# Designing a minibinder against TsaE

The target was tRNA threonylcarbamoyladenosine biosynthesis protein TsaE, from Acidobacteriota.

Target sequence: MKTVITNSEAETAAVGRELATTLTAGAIVLLQGDLGAGKTAFVRGIAEGLGIPPLEVSSPTFTLVQEHRGGRLPLYHVDLYRLRPVEVDDLGLDEMTLDAGVTAIEWPERLPRQFADALIVHLEHRDGDQRLIRIEESGGRLNP

Starting binder: MSFFDRFFEKLARRLPDDEKVKIAVENYLKSEKSSGRSYNLKPVLENEKAREVYREFIRELRQ

Predicted structure:
Amino acid sequence: MKTVITNSEAETAAVGRELATTLTAGAIVLLQGDLGAGKTAFVRGIAEGLGIPPLEVSSPTFTLVQEHRGGRLPLYHVDLYRLRPVEVDDLGLDEMTLDAGVTAIEWPERLPRQFADALIVHLEHRDGDQRLIRIEESGGRLNP
Amino acid sequence: MSFFDRFFEKLARRLPDDEKVKIAVENYLKSEKSSGRSYNLKPVLENEKAREVYREFIRELRQ
Repeated sequence: MKTVITNSEAETAAVGRELATTLTAGAIVLLQGDLGAGKTAFVRGIAEGLGIPPLEVSSPTFTLVQEHRGGRLPLYHVDLYRLRPVEVDDLGLDEMTLDAGVTAIEWPERLPRQFADALIVHLEHRDGDQRLIRIEESGGRLNP
Repeated sequence: MSFFDRFFEKLARRLPDDEKVKIAVENYLKSEKSSGRSYNLKPVLENEKAREVYREFIRELRQ
């Protein structure tokens, strides 16, 4: 588990950029936090760390799944905020994460089941512009 | 080939004469040449015929 306090969106993106240097093909990053906690800024940081232009990572207002290319791995940016659990099942997220890219999922609370071996990024509001960011691995493997 | 590359290849093959599918495939291919090098899958999944091809694609990956 890693804990960082940030004082700006730029610092929050920097944490994502640093994390991205450790990500390999098939990595899953789950972003938990309330609206405005910095989830999209963190994903922009991941994109930057992969070599993808971060300006192409925008707020996913009506975006369901986006693919971003141009870096060392494709980045799949998923926002589940507006979906019911049955609609999430239709996305084939399990199959997508077996691909050779990185999958970043906002609002993972909407997932019908847990991913094994995912990284969980918790983002919490703190005083002023501060955010508390905790990064931990999900539980053990679910496969026999 | 990426996950999206493989899906859109299958989509074009399964529904070669569907005008909405032709447009979706064309838009996907253009996304690599625009400033927005990203593709939003939602409009494709809202198309009933394309959504069925997507489910078939997922089923094949599960096997």

Nothing here was measured: every structure was computed, and every effect on binding is a prediction based on the modelled interface.

## The binder's strand and the area around target Arg69

Round 1 changed binder Asp5 to Glu and Gly36 to Tyr, and was predicted to strengthen binding. Gly36, on the binder's strand, had only grazed target Glu56, whereas the tyrosine lay against target Pro53 and Gly70. In the first helix, Glu5 lost the aspartate's salt bridge to target Arg69. The added ring surface may have outweighed that loss, though neither mutation was tested alone. This design became the incumbent, the best so far and the base for further mutations.

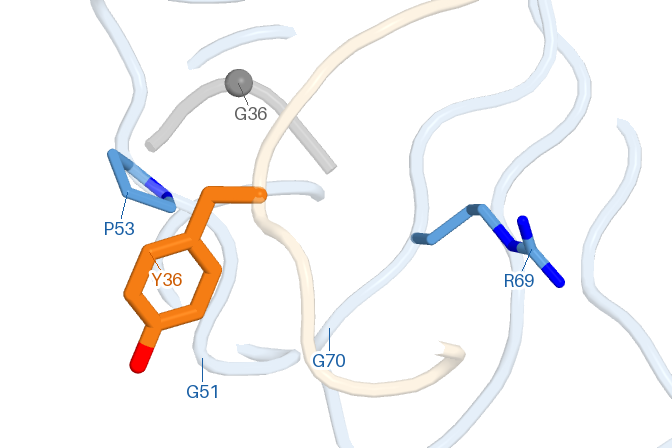
Gly36 to Tyr near target Pro53 and Gly70, with the old binder laid onto the new pose, the old side chain gray, the new one orange and target residues blue. Only one of the repeated predictions is pictured each time, with dashes for its possible hydrogen bonds; the text counts only contacts that most of the models share.

Round 2 tried Tyr36 to Thr and Ser38 to Leu, for a large predicted loss. These strand residues had rested on the target, Tyr36 on Pro53 and Gly70 and Ser38 on His68. The variant could not be placed reliably, leaving no new contacts to explain the result.

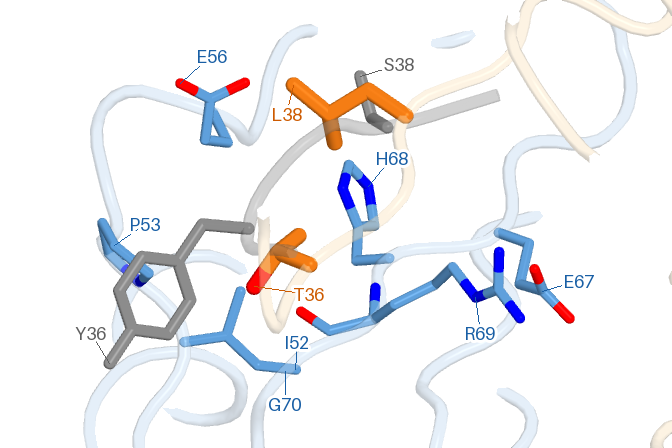
Tyr36 to Thr and Ser38 to Leu, laid onto the earlier pose near target Pro53, His68 and Gly70.

In round 3, Glu32 to Met and Arg62 to Lys were predicted to weaken binding. Met32 gave up a marginal contact with target Arg69. In the binder's last helix, Lys62 kept the salt bridge to target Glu95 but lacked arginine's hydrogen bond to the backbone of target Asp89. The binder also shifted, so the cost may have been spread across the interface.

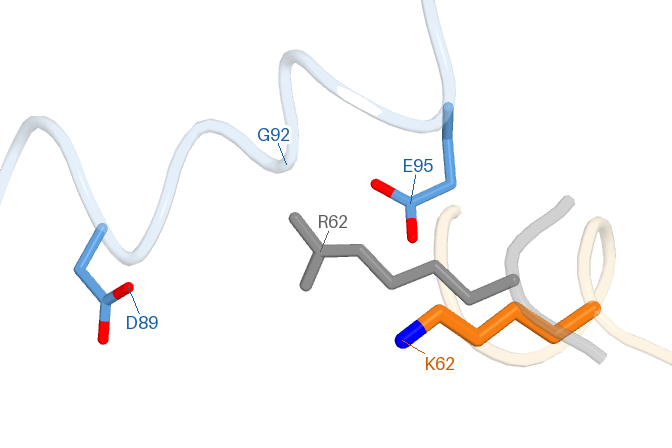
Arg62 to Lys beside target Asp89, Gly92 and Glu95.

Round 4 paired Ser2 to Gly with Tyr28 to His, and binding was predicted to weaken sharply. Both original hydroxyl-bearing residues had hydrogen-bonded to target Glu67, and Tyr28 had also leaned on target Arg69. Gly2 merely brushed target Asp99, His28 made no lasting contact, and the pose moved. Stripping those partners from the glutamate was a plausible cause.

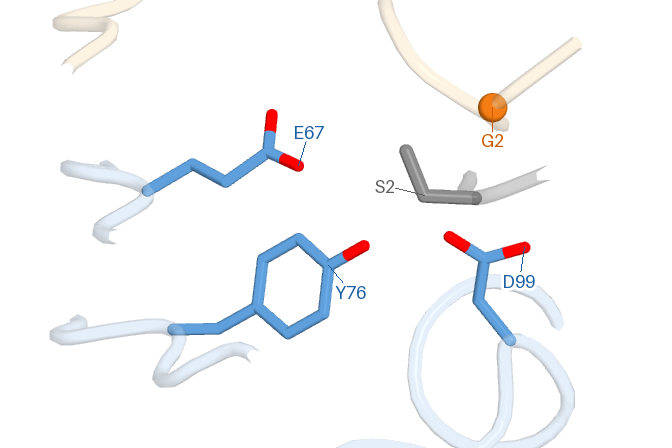
Ser2 to Gly near target Glu67, Tyr76 and Asp99.

Round 5, Tyr39 to Pro with Lys42 to Asn, brought a large predicted loss. Binder Tyr39 had paired backbone to backbone with target Glu67, and Lys42 had touched target Thr63. No dependable pose emerged. Proline lacks a backbone NH and fits poorly in strands, so it may have disrupted the pairing.

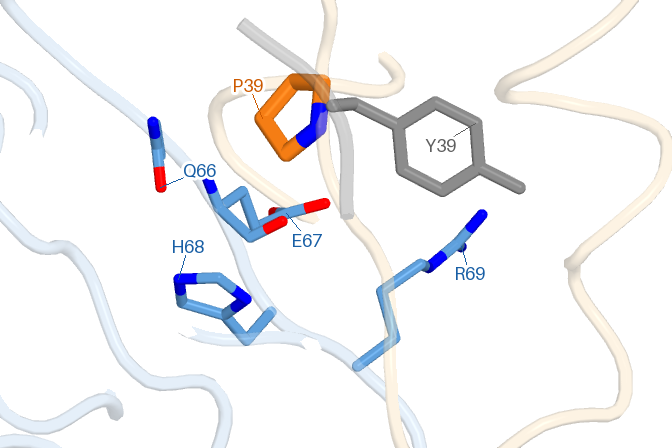
Tyr39 to Pro, laid onto the earlier pose along target Gln66 to Arg69.

Round 6 combined Tyr39 to Phe and Leu45 to Glu, which were predicted to weaken binding greatly. Again the binder's position was uncertain. Phenylalanine can still pair through its backbone, but glutamate put a charge where binder Leu45, in the third helix, had met greasy target Leu64. That mismatch was a likely contributor.

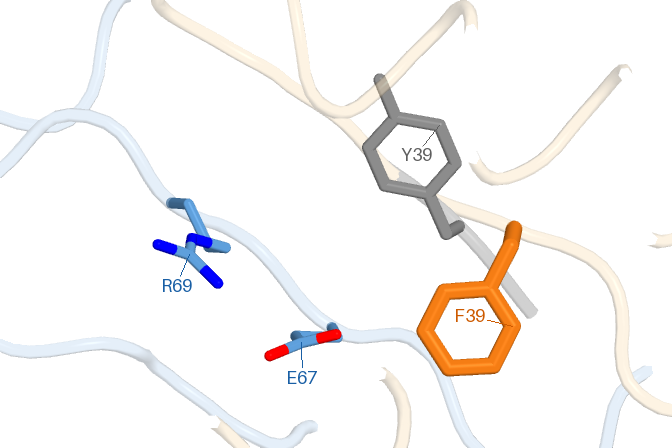
Tyr39 to Phe near target Glu67 and Arg69.

## The first helix and the neighboring strand

Round 7 made the mutations Phe4 to Tyr, Ser35 to Gly and Tyr36 to Thr, with a predicted loss. Binder Phe4 had contacted target Val65, Glu67 and Tyr76. Tyr4 instead sat against Val65 and Met96 and hydrogen-bonded to the backbone of target Leu91. As the pose shifted, binder residue 35 switched backbone partners from target Gly70 to Arg69, and Thr36 bonded to target His68. These contacts apparently did not offset the costs, which included binder Tyr28 leaving target Glu67.

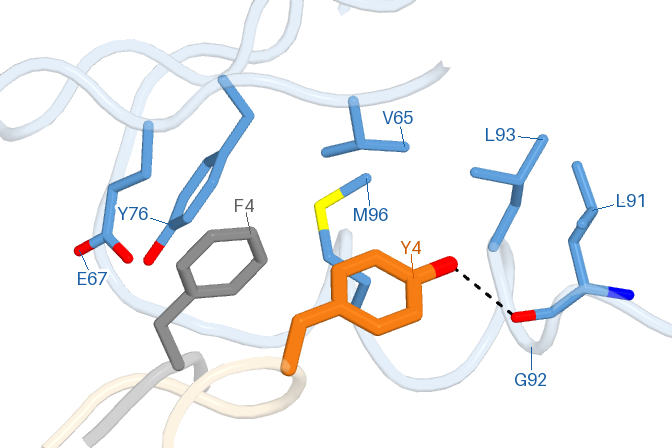
Phe4 to Tyr among target Val65, Tyr76, Leu91 and Met96.

Round 8 introduced Phe3 to Ala and Ser35 to Asp, leaving predicted binding about the same. Binder Phe3 had covered target Glu95, Met96 and Asp99, while alanine reached only Met96. In a shifted pose, Asp35 paired with the backbone of target Arg69 and lay against that residue. An acid beside arginine may have compensated for the missing ring.

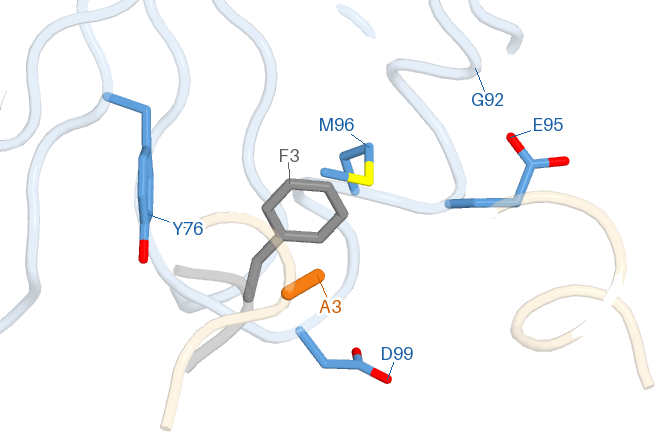
Phe3 to Ala near target Glu95, Met96 and Asp99.

In round 9, Phe3 to Tyr and Arg6 to Gln were predicted to weaken binding. The binder moved, and Tyr3 settled against target Met96 and Leu98 without phenylalanine's backbone hydrogen bonds to target Tyr76 and Asp99. Neutral Gln6 also lost arginine's salt bridge to Asp99. Either mutation could have been responsible.

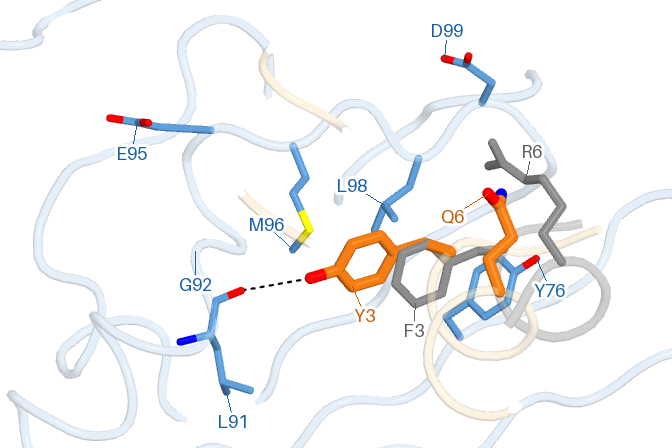
Phe3 to Tyr and Arg6 to Gln near target Met96, Leu98 and Asp99.

Round 10 took Tyr36 to His and Tyr39 to Phe, for a predicted loss. His36 left target Pro53 and Gly70 to hydrogen-bond with target His68. The binder's strand slid, so that Phe39 lay on target Val65 and binder Arg37 took over the backbone pairing with target Glu67. A pose did form with Phe39 here, adding to the suspicion on Glu45 in round 6.

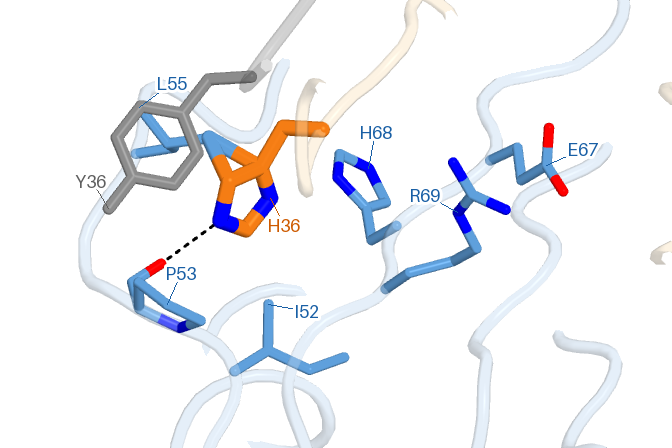
Tyr36 to His near target Pro53 and His68, with the old binder laid onto the new pose.

Round 11 combined Phe4 to Tyr, Tyr36 to Thr and Tyr54 to Leu, and was predicted to strengthen binding greatly. In a shifted pose, Tyr4 again hydrogen-bonded to the backbone of target Leu91, and Thr36 traded the ring's packing for hydrogen bonds to target Glu56 and His68. Leu54, in the last helix, still touched Leu91 but gave up tyrosine's hydrogen bond to its backbone.

Round 7 had included Tyr4 and Thr36 while keeping Tyr54. One reading is that the two tyrosines competed for the same stretch of target backbone, and leucine relieved the crowding. Round 7 also carried Gly35, however, so the comparison was imperfect. All three mutations entered the new incumbent.

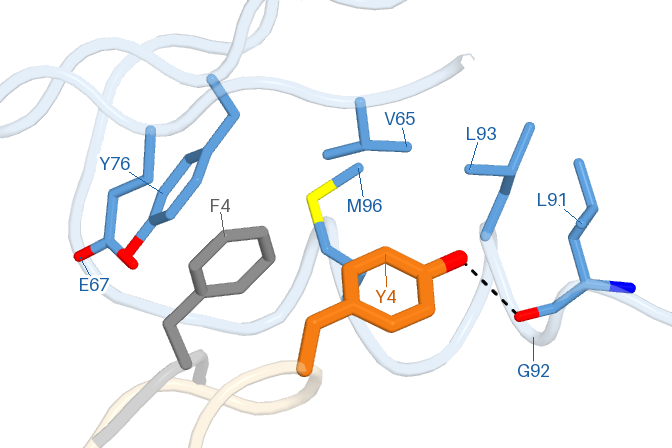
Phe4 to Tyr beside target Val65, Leu91 and Met96.

Round 12 tested Thr36 to Ala, Arg37 to Glu and Leu41 to Pro, a large predicted loss. No trustworthy pose remained. Alanine could not make Thr36's side-chain hydrogen bonds, and proline threatened both Leu41's backbone pairing with target Thr63 and its packing on target Val65 and Leu91. Glu37 removed a positive charge beside target Arg69, but any benefit was hidden.

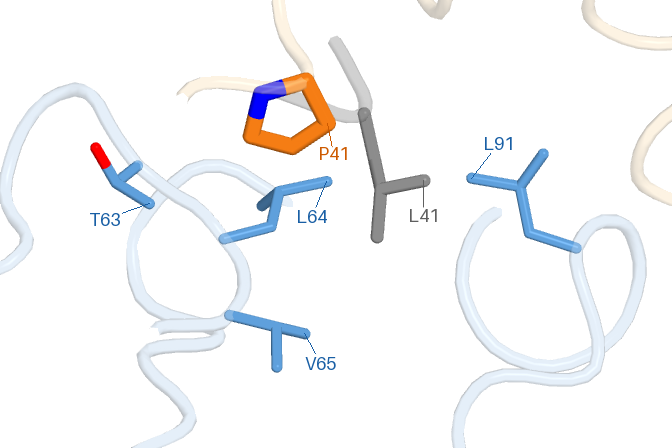
Leu41 to Pro near target Thr63, Val65 and Leu91.

## The later helices and the strand's flanks

In round 13, Glu46 to Asp and Leu61 to Ala gave a predicted gain. Binder Leu61 had only skimmed target Glu95, whereas Ala61 packed against it, as did neighboring Arg62. The smaller side chain may have let the helix settle closer. Asp46, unlike the uninvolved Glu46, came near the like charge of target Glu87, and binder Arg6 lost its salt bridge to target Asp99, so the contacts explained the gain only partly. This variant became the incumbent.

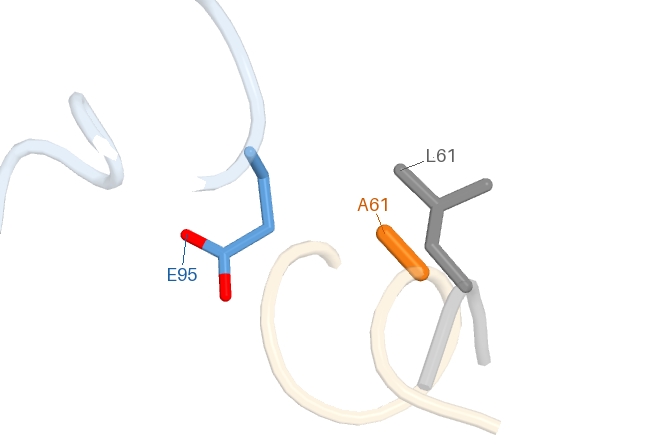
Leu61 to Ala beside target Glu95.

Round 14, Ser38 to Leu with Ile58 to Val, was predicted to weaken binding. Ser38 had touched target Thr63 and hydrogen-bonded to target Gln66, while leucine only rested against Gln66. In the last helix, Ile58 had spanned target Gly92 and Glu95, but the shorter valine reached only Gly92.

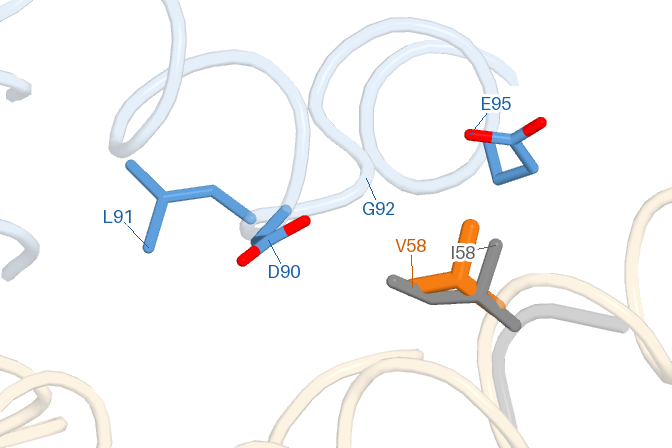
Ile58 to Val near target Gly92 and Glu95.

Round 15 repeated Ser38 to Leu and Ile58 to Val and added Ala50 to Ser, again for a predicted loss. Binder residue 50 had no regular target contact in either form. The hydrogen bond to target Gln66 and residue 58's contact with target Glu95 disappeared as before.

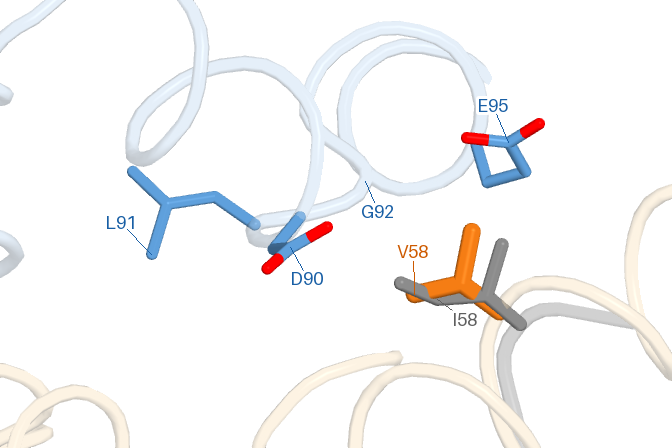
Ile58 to Val with target Asp90, Leu91, Gly92 and Glu95.

Round 16 paired Ser38 to Leu with Glu48 to Pro, and predicted binding was essentially unchanged. Leu38 again replaced the hydrogen bond to target Gln66 with packing, and binder residue 48 stayed clear of the target. Leucine thus seemed tolerable here, suggesting that Val58 had driven the previous two losses.

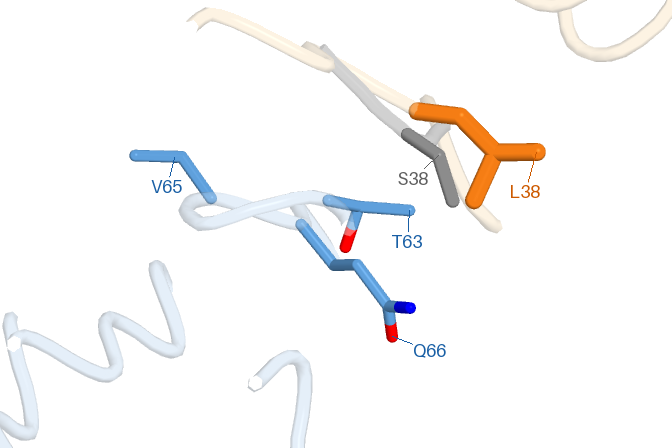
Ser38 to Leu beside target Thr63, Val65 and Gln66.

In round 17, Leu15 to Lys and Ser35 to Gly made little predicted difference. Neither Leu15 nor Lys15 engaged the target. Gly35, in the loop before the binder's strand, kept serine's pairing with target Arg69, as expected for a bond made through the backbone.

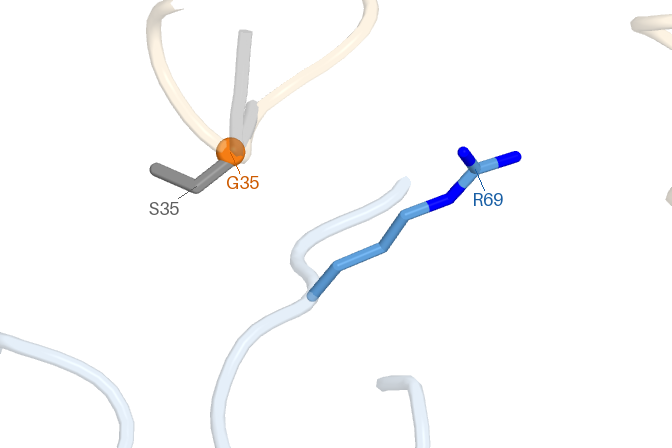
Ser35 to Gly beside target Arg69.

Round 18 joined Ser38 to Leu with Phe57 to His, and was predicted to weaken binding severely. No credible pose was found. Since Leu38 had been tolerated in round 16, His57 was the likelier cause. Binder Phe57 had no sustained target contact, so its ring may have supported the binder's own fold.

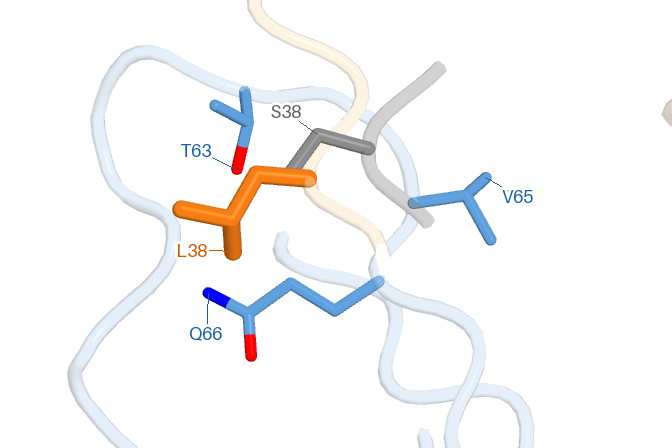
Ser38 to Leu near target Thr63, Val65 and Gln66.

## The whole interface

The best design came from round 13. It carried Tyr4, Glu5, Thr36, Asp46, Leu54 and Ala61, had a confidently modelled interface, and was predicted to bind far more strongly than the starting binder.

Final binder: MSFYERFFEKLARRLPDDEKVKIAVENYLKSEKSSTRSYNLKPVLDNEKAREVLREFIREARQ

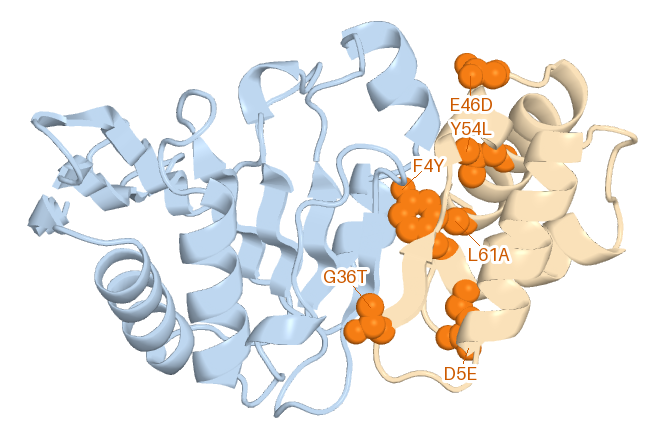
The final complex, with the target pale blue, the binder pale orange and side chains that differ from the start as orange spheres.

The predictions favor a binder that pairs its backbone with target Thr63, Val65, Glu67 and Arg69, through binder residues 41, 39, 37 and 35 respectively. Hydroxyl side chains suit this polar edge, with binder Thr36 reaching target Glu56 and His68, and binder Ser2 and Tyr39 reaching target Glu67.

Beside it, the target's surface around Val65, Leu83, Leu91, Gly92 and Met96 favors nonpolar packing from binder Phe3, Leu41, Leu45, Leu54 and Ile58. Binder Tyr4 adds a hydrogen bond to the backbone of target Leu91, and was favored in combination with Leu54. The acidic rim is met by positive charges: binder Lys42 at target Glu87, Arg51 and Arg55 at target Asp90, and Arg62 at target Glu95, with a small residue at binder position 61.

Although these mutations were tested only in combinations, the predictions argue against proline at binder positions 39 and 41, an acid at 45, a shorter side chain at 58, and a polar replacement for Phe57.